User: How can a nanobody cover a largely helical surface where greasy side chains sit among charged and polar ones? The target is an Xre family antitoxin from an unclassified Acinetobacter.

Target: MSSIAIQPDPKTFLAQAVFKAADQLGLSKTQLTSLIGWELNTIQQMENSAKLDPSSPQGESALLLIRLYQGLSAQMSDDPEWISNFMNTFNTASGDIPVQQIQTREGLVKVLNIVEAIKNR

Starting nanobody: QVQLQESGGGLVAAGGSLRLSCAASGNISSIKIVGWYRQAPGKERELVASIIGRSITLYADSVKGRFTISRDNAKNTVYLAMASLKPEDTAVYYCAASLTDFVNIDTILSGDMDYWGQGTQVTVSS

Structure prediction before any mutation:
């Protein structure tokens, strides 16, 4: 254990951020395992001790999830339930319920593209 | 163009509290991430706390449990509430903002942010 000045570990910060983004998007920890590919026991114990490599496939999916949260958070600051409503309502553009879709990488990209296209209109 | 203005620094006894403010002005609708950084004499600048979007808060281990970052959207102001201050917290504290989404986490952790305030001195006496 070191008493030297501590620099933040990017892997630890990514892991903490993805758990918080999943919570804000309404994903349970079990549903997050479908996207990230971690075992459930690992996720349930990991909030302060987990590491997730930003350059790994799992880290790339986590970064996309955080990006989705940022896009939704920026759009509807006046409605505290906007994110939950978006995530749990059938979306005709994506063809399914977003919270179900984002449990795979492919579905996450599809929902993210829709959210980011709204910003361009 | 975003301008950031810190306030609230000063001299405080160990165990005391301060609240720093970071007021943002200009083209602020584009800000994605706000962070507080600090630089002690002779040391590199380090991330203290960050807020992503409206509610995702992250903390360096050295301040976790003692510092709280928060945001007042009506005032376009981000706060750093600092409690149980230690002499080791003595530093210039900088507010920084980024237009970059979280995919650039190494940039945020290294302090390569788009806009910076001028800094406010916090001195904790023993």
């Amino acid at each position: 254990m070191s008493s030297i000045a501590i620099q933040p570990d990017p892997k630890t910060f990514l892991a903490q951020a993805v758990f918080k983004a999943a919570d804000q998007l309404g994903l349970s920890k079990t549903q997050l395992t479908s996207l990230i590919g971690w075992e459930l026991n690992t996720i349930q114990q990991m909030e302060n001790s987990a590491k997730l490599d930003p350059s790994s496939p799992q880290g790339e999916s986590a970064l996309l999830l955080i990006r989705l949260y940022q896009g939704l958070s920026a759009q509807m600051s006046d409605d505290p339930e906007w994110i939950s409503n978006f995530m749990n309502t059938f979306n005709t553009a994506s063809g399914d319920i977003p919270v179900q879709q984002i449990q795979t990488r492919e579905g996450l990209v599809k929902v993210l593209n829709i959210v980011e296209a709204i910003k361009n209109r | 163009q975003v301008q950031l203005q810190e306030s609230g620094g000063g001299l405080v006894a160990a165990g005391g509290s301060l609240r720093l403010s970071c007021a943002a002005s200009g083209n602020i609708s584009s800000i994605k991430i706000v962070g507080w950084y600090r630089q002690a004499p002779g040391k590199e600048r380090e991330l203290v706390a960050s807020i992503i979007g409206r509610s995702i808060t992250l903390y360096a281990d050295s301040v976790k449990g003692r510092f709280t970052i928060s945001r007042d959207n009506a005032k376009n102001t981000v706060y750093l509430a600092m409690a149980s201050l230690k002499p080791e917290d003595t530093a210039v504290y900088y507010c920084a903002a980024s237009l970059t989404d979280f995919v650039n986490i190494d940039t945020i952790l290294s302090g390569d942010m788009d806009y910076w305030g001028q800094g406010t001195q916090v001195t904790v006496s023993s």

Reply: It has to bury hydrocarbon without stranding polar groups away from water. All structures and binding outcomes here are computed, not measured. Numbering runs sequentially along each chain, and every swap is made in the nanobody, on the best design so far, the incumbent.

User: What happens with I56→T and F102→L?

Reply: The model makes binding far less likely and finds no reliable pose. In CDR2, I56 lies against target K20, A21 and Y69, while F102 in CDR3 covers target L14, A17, L63 and I66. Both swaps shed hydrophobic surface, so either could be responsible.

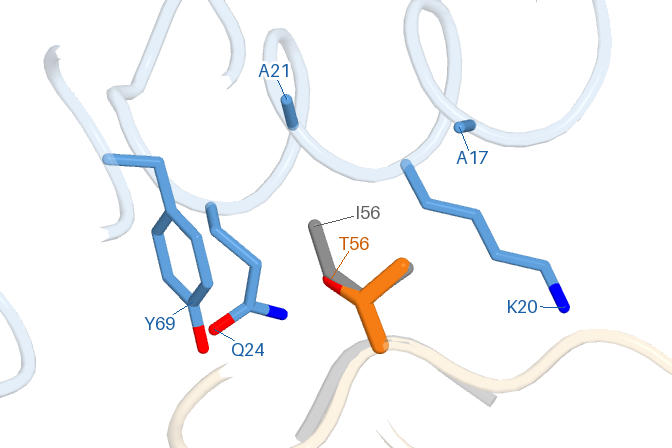
I56→T, overlaid on the earlier pose, with the old side chain gray, the new one orange and target K20, A21 and Y69 blue. Throughout, dashed lines are the polar contacts of just the one model drawn; the text follows the consensus of the predictions, so the two can differ.

User: And I52→E?

Reply: Predicted binding is much less likely, with no dependable placement. I52 in CDR2 rests on target Q70, and a carboxylate there probably loses water without gaining a compensating charge.

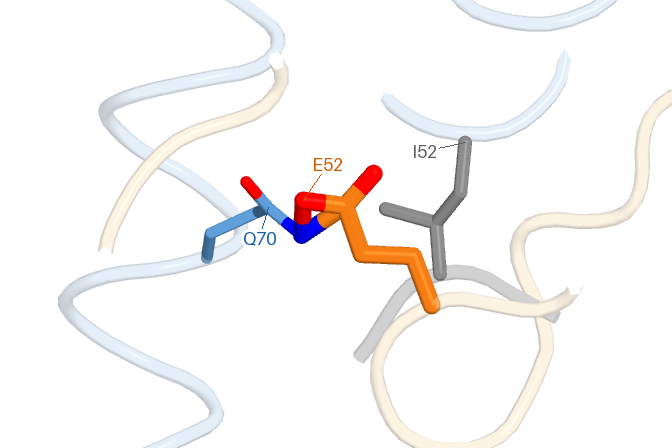
I52→E beside target Q70.

User: What about I56→T with Y59→F?

Reply: This pair is far less likely to bind, by the model, and its pose is unresolved. Binder Y59 only grazes target F13, so suspicion falls on the polar threonine replacing well-packed I56, though that swap is not isolated.

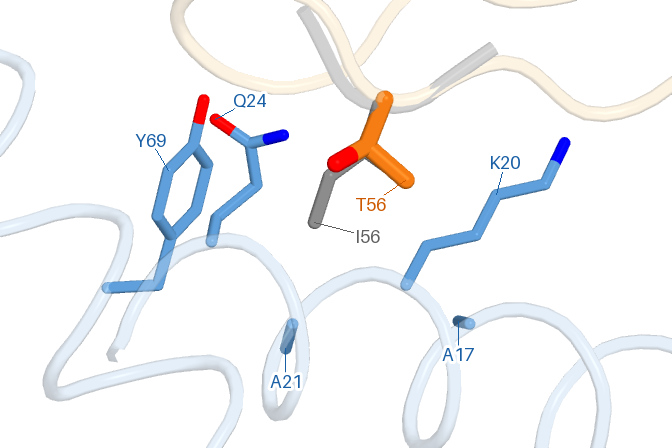
I56→T on the earlier pose, near target A17, K20, A21 and Y69.

User: Suppose the step is I33→A and F102→Y.

Reply: The modelled chance of binding falls. Y102 leans on target R67, losing the hydrophobic patch and its backbone hydrogen bond to target Q70, which binder V103 takes over. The hydroxyl may resist burial, but shrinking I33, which merely brushes the target, could also loosen CDR1.

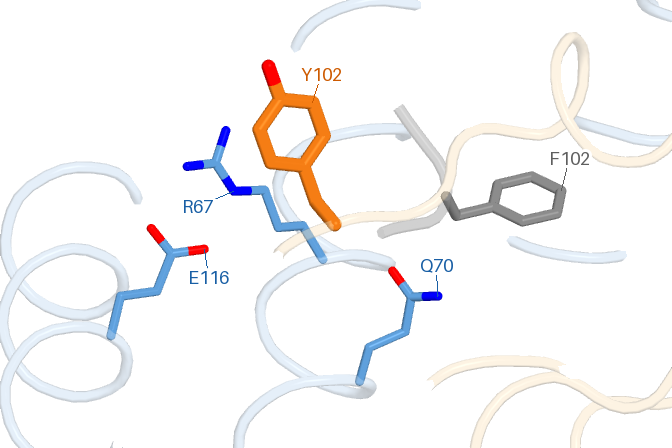
F102→Y near target R67, Q70 and E116, with the old binder overlaid on the new pose.

User: How does L109→I fare?

Reply: It is about equally likely to bind, by the model, so the starting design stays. Either isomer lets CDR3 cover target P8, P10 and F13. Elsewhere, binder I56 gains target A17 while binder L58 loses target Q16.

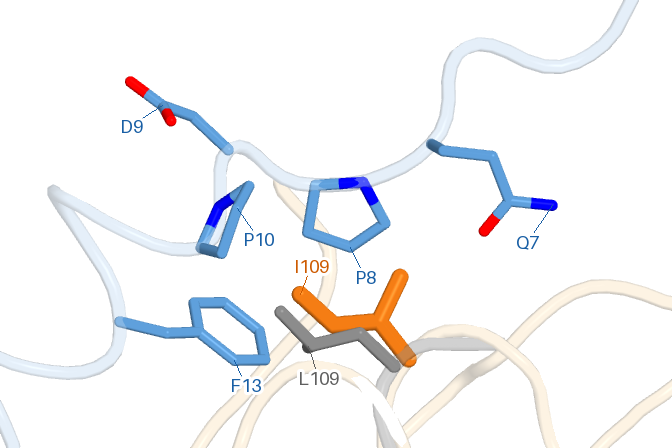
L109→I beside target P8, P10 and F13.

User: And G53→Y with Y59→M?

Reply: Binding becomes far less likely in the model, and no convincing pose emerges. G53 sits just beside target Y69 and S73, where a ring may collide or distort CDR2. The methionine's share is unknown.

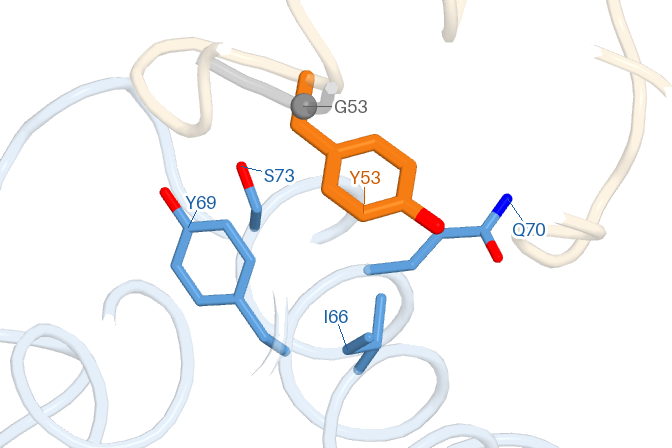
G53→Y near target I66, Y69, Q70 and S73.

User: What of G53→F with I56→V?

Reply: The model rates it far less likely to bind and cannot place it reliably. A ring again replaces glycine, suggesting limited room, although valine also trims the side chain facing target K20.

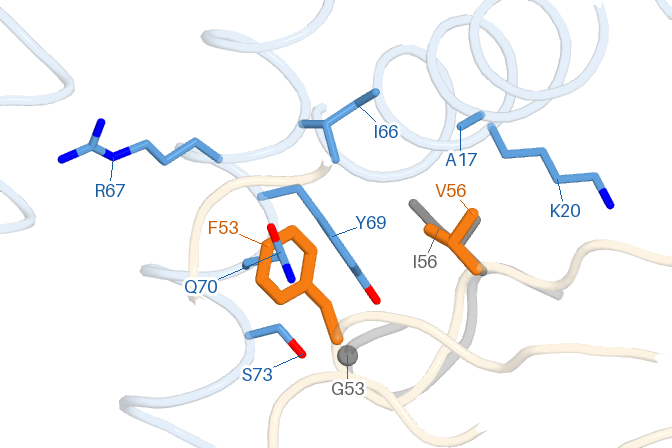
I56→V and G53→F on the earlier pose, near target K20, Y69 and S73.

User: What do D101→N and L109→A do?

Reply: They lower the predicted likelihood of binding. Neutral N101 loses the salt bridge to target R67, and A109 scarcely reaches target Q7 and P8, giving up leucine's cover of target P10 and F13. Either loss may contribute.

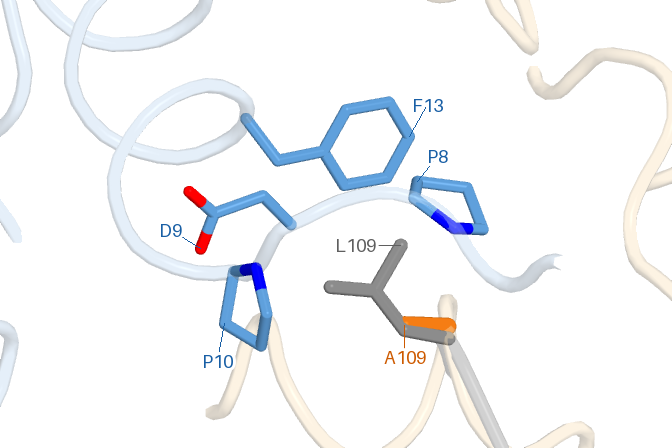
L109→A beside target P8, P10 and F13.

User: And L109→I with S110→N?

Reply: This design is more likely to bind, by the model, and becomes the incumbent. I109 keeps target P8, P10 and F13, and binder I56 adds target A17. Since L109→I alone is neutral, N110 or the combination seems responsible. The contacts do not explain why, as neither S110 nor N110 steadily meets the target.

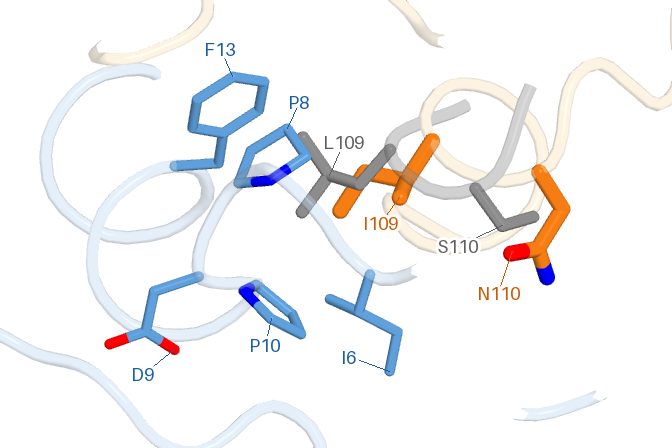
L109→I and S110→N near target P8, P10 and F13.

User: What does D101→V bring?

Reply: The modelled chance of binding rises, and the swap is kept. In the incumbent it replaces, D101 pairs with target K119 but lies near the negative target E116. Valine instead rests against target R67, plausibly trading mixed electrostatics for nonpolar contact. Binder R54 also gains hydrogen bonds to the backbone of target S73 and S77.

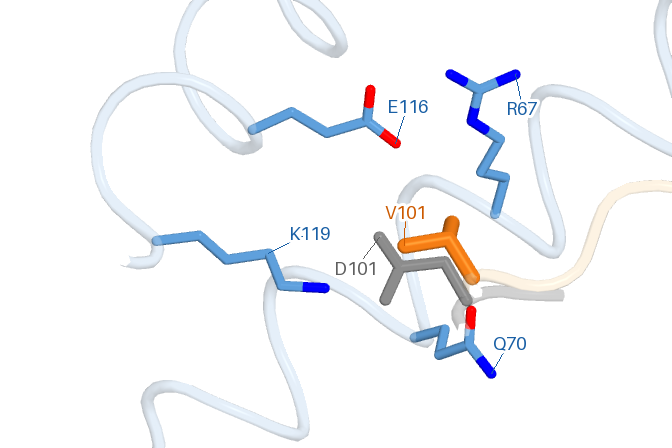
D101→V among target R67, Q70, E116 and K119.

User: How about Y59→L and I109→L?

Reply: Binding is predicted to be far less likely. L109 loses target Q7, and binder I52, R54 and I105 lose contacts with target I66, S77 and P10, respectively. Both isomers at 109 perform alike in the starting design, so Y59 may be supporting CDR2, though this pair cannot establish that.

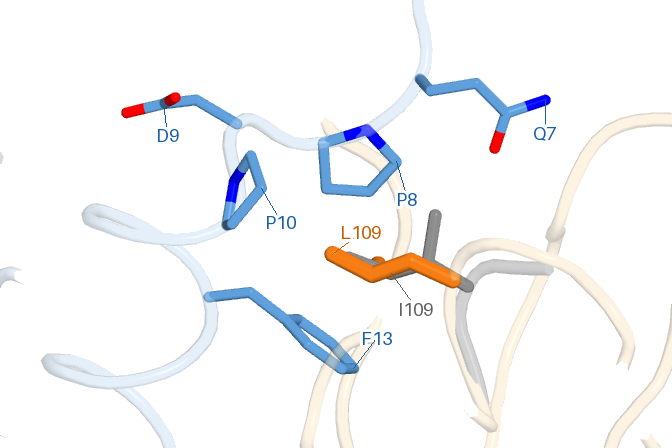
I109→L beside target Q7, P8, P10 and F13.

User: And S55→A with I109→M?

Reply: That leaves the design less likely to bind, by the model. A55 keeps its backbone bond to target Y69 but lacks the hydroxyl that bonds to target Q24 and Y69. M109 loses target P10, and binder R54 loses its bond to target S77. Polar and shape effects cannot be separated here.

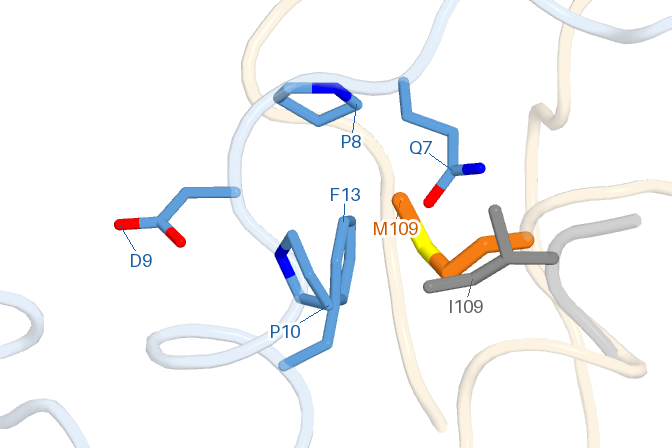
I109→M beside target Q7, P8, P10 and F13.

User: What follows from I52→D and D106→N?

Reply: The computed likelihood of binding drops sharply, with no trustworthy pose. I52 nestles against target I66 and Q70, whereas D106 only skims target P10. Given the glutamate result, burying an acid at 52 is the likelier cause.

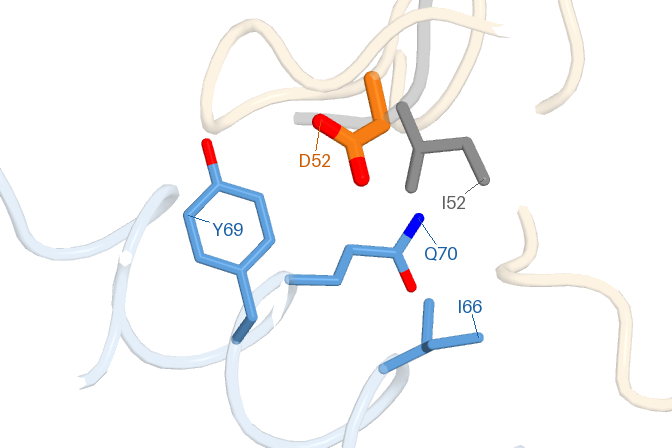
I52→D on the earlier pose, near target I66, Y69 and Q70.

User: What about K32→Q and F102→I?

Reply: Together they make binding more likely in the model, and both join the incumbent. Q32 gives up a backbone bond to target Q70 but removes a positive charge near target K119. I102 retains target L63 and I66 and its own backbone bond to Q70, now also pressing against that residue. Reduced repulsion, better fit or both may explain the gain.

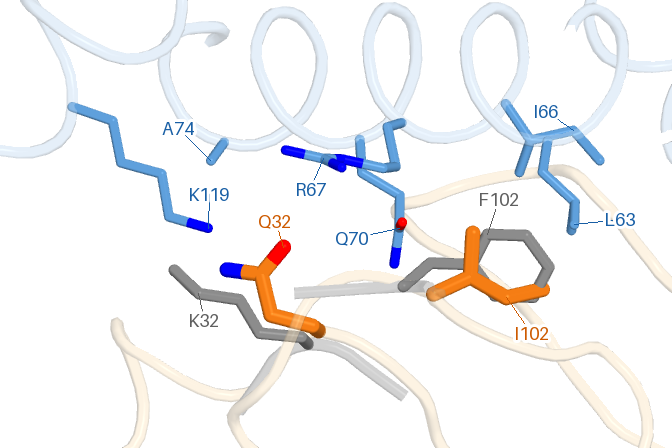
F102→I and K32→Q near target L63, I66, Q70 and K119.

User: And R54→K with T100→R?

Reply: The predicted chance of binding is essentially unchanged, so the incumbent stays. K54 preserves the hydrogen bonds to target Y69 and S73 but loses target M76 and S77. R100, like threonine, hardly meets target Q70.

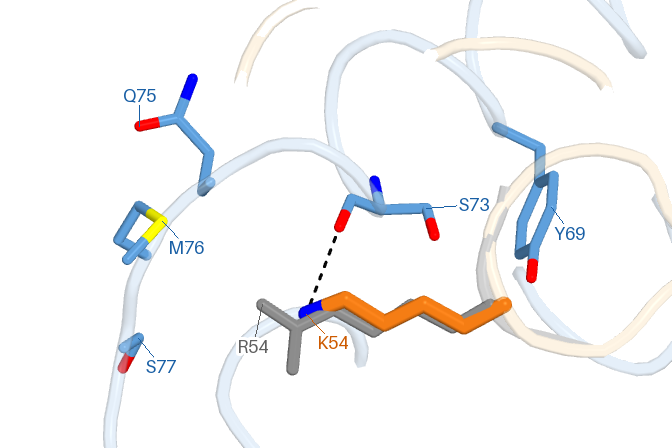
R54→K near target Y69, S73, M76 and S77.

User: What if R54→K comes with N104→S?

Reply: The model finds binding about as likely as before, and neither swap is kept. Lysine retains the same bonds, while S104 only brushes target L63. Arginine's longer reach appears dispensable.

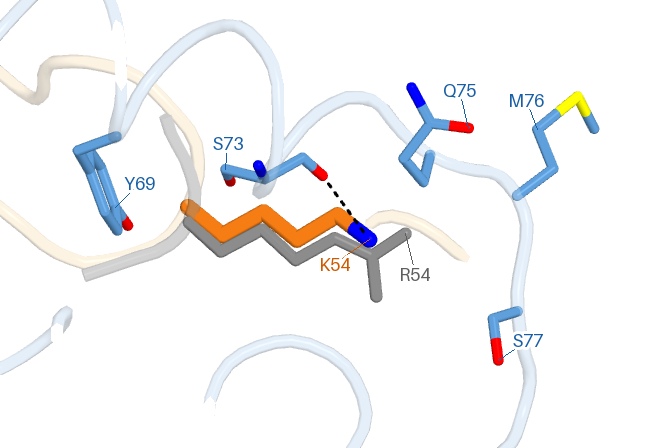
R54→K beside target Y69, S73, M76 and S77.

User: Which design is best overall?

Reply: The incumbent carrying K32→Q, D101→V, F102→I, L109→I and S110→N. By the model it is far more likely to bind than the start, with moderate confidence in its interface.

Final nanobody: QVQLQESGGGLVAAGGSLRLSCAASGNISSIQIVGWYRQAPGKERELVASIIGRSITLYADSVKGRFTISRDNAKNTVYLAMASLKPEDTAVYYCAASLTVIVNIDTIINGDMDYWGQGTQVTVSS

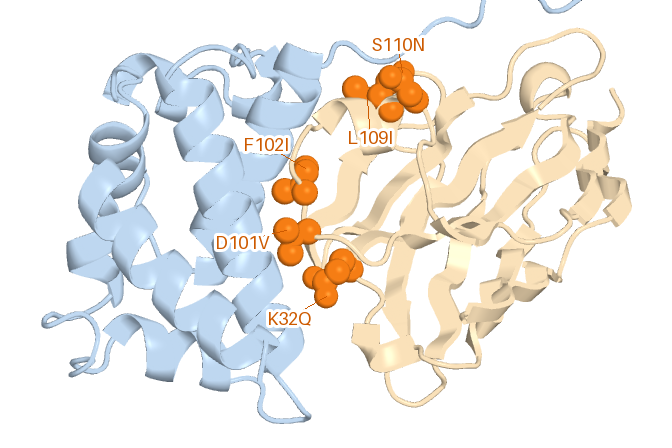
The whole final complex, target pale blue and binder pale orange, with side chains changed from the start as orange spheres.

User: What does this target want from a binder?

Reply: The predictions favor an aliphatic CDR3, with V101 against target R67, I102 against target L63 and I66, and I105 and I109 over target P10 and F13. In CDR2 they favor hydrophobic I52 by target I66 and Q70, I56 and L58 around target A17, and an S55 hydroxyl for target Q24 and Y69. Binder position 54 accepts arginine or lysine.

They argue against an acid at binder position 52, and probably against like charges facing target E116 and K119. Paired swaps add more tentative warnings for the binder: avoid rings at 53, smaller residues at 56, replacing Y59, tyrosine at 102, and alanine or methionine at 109.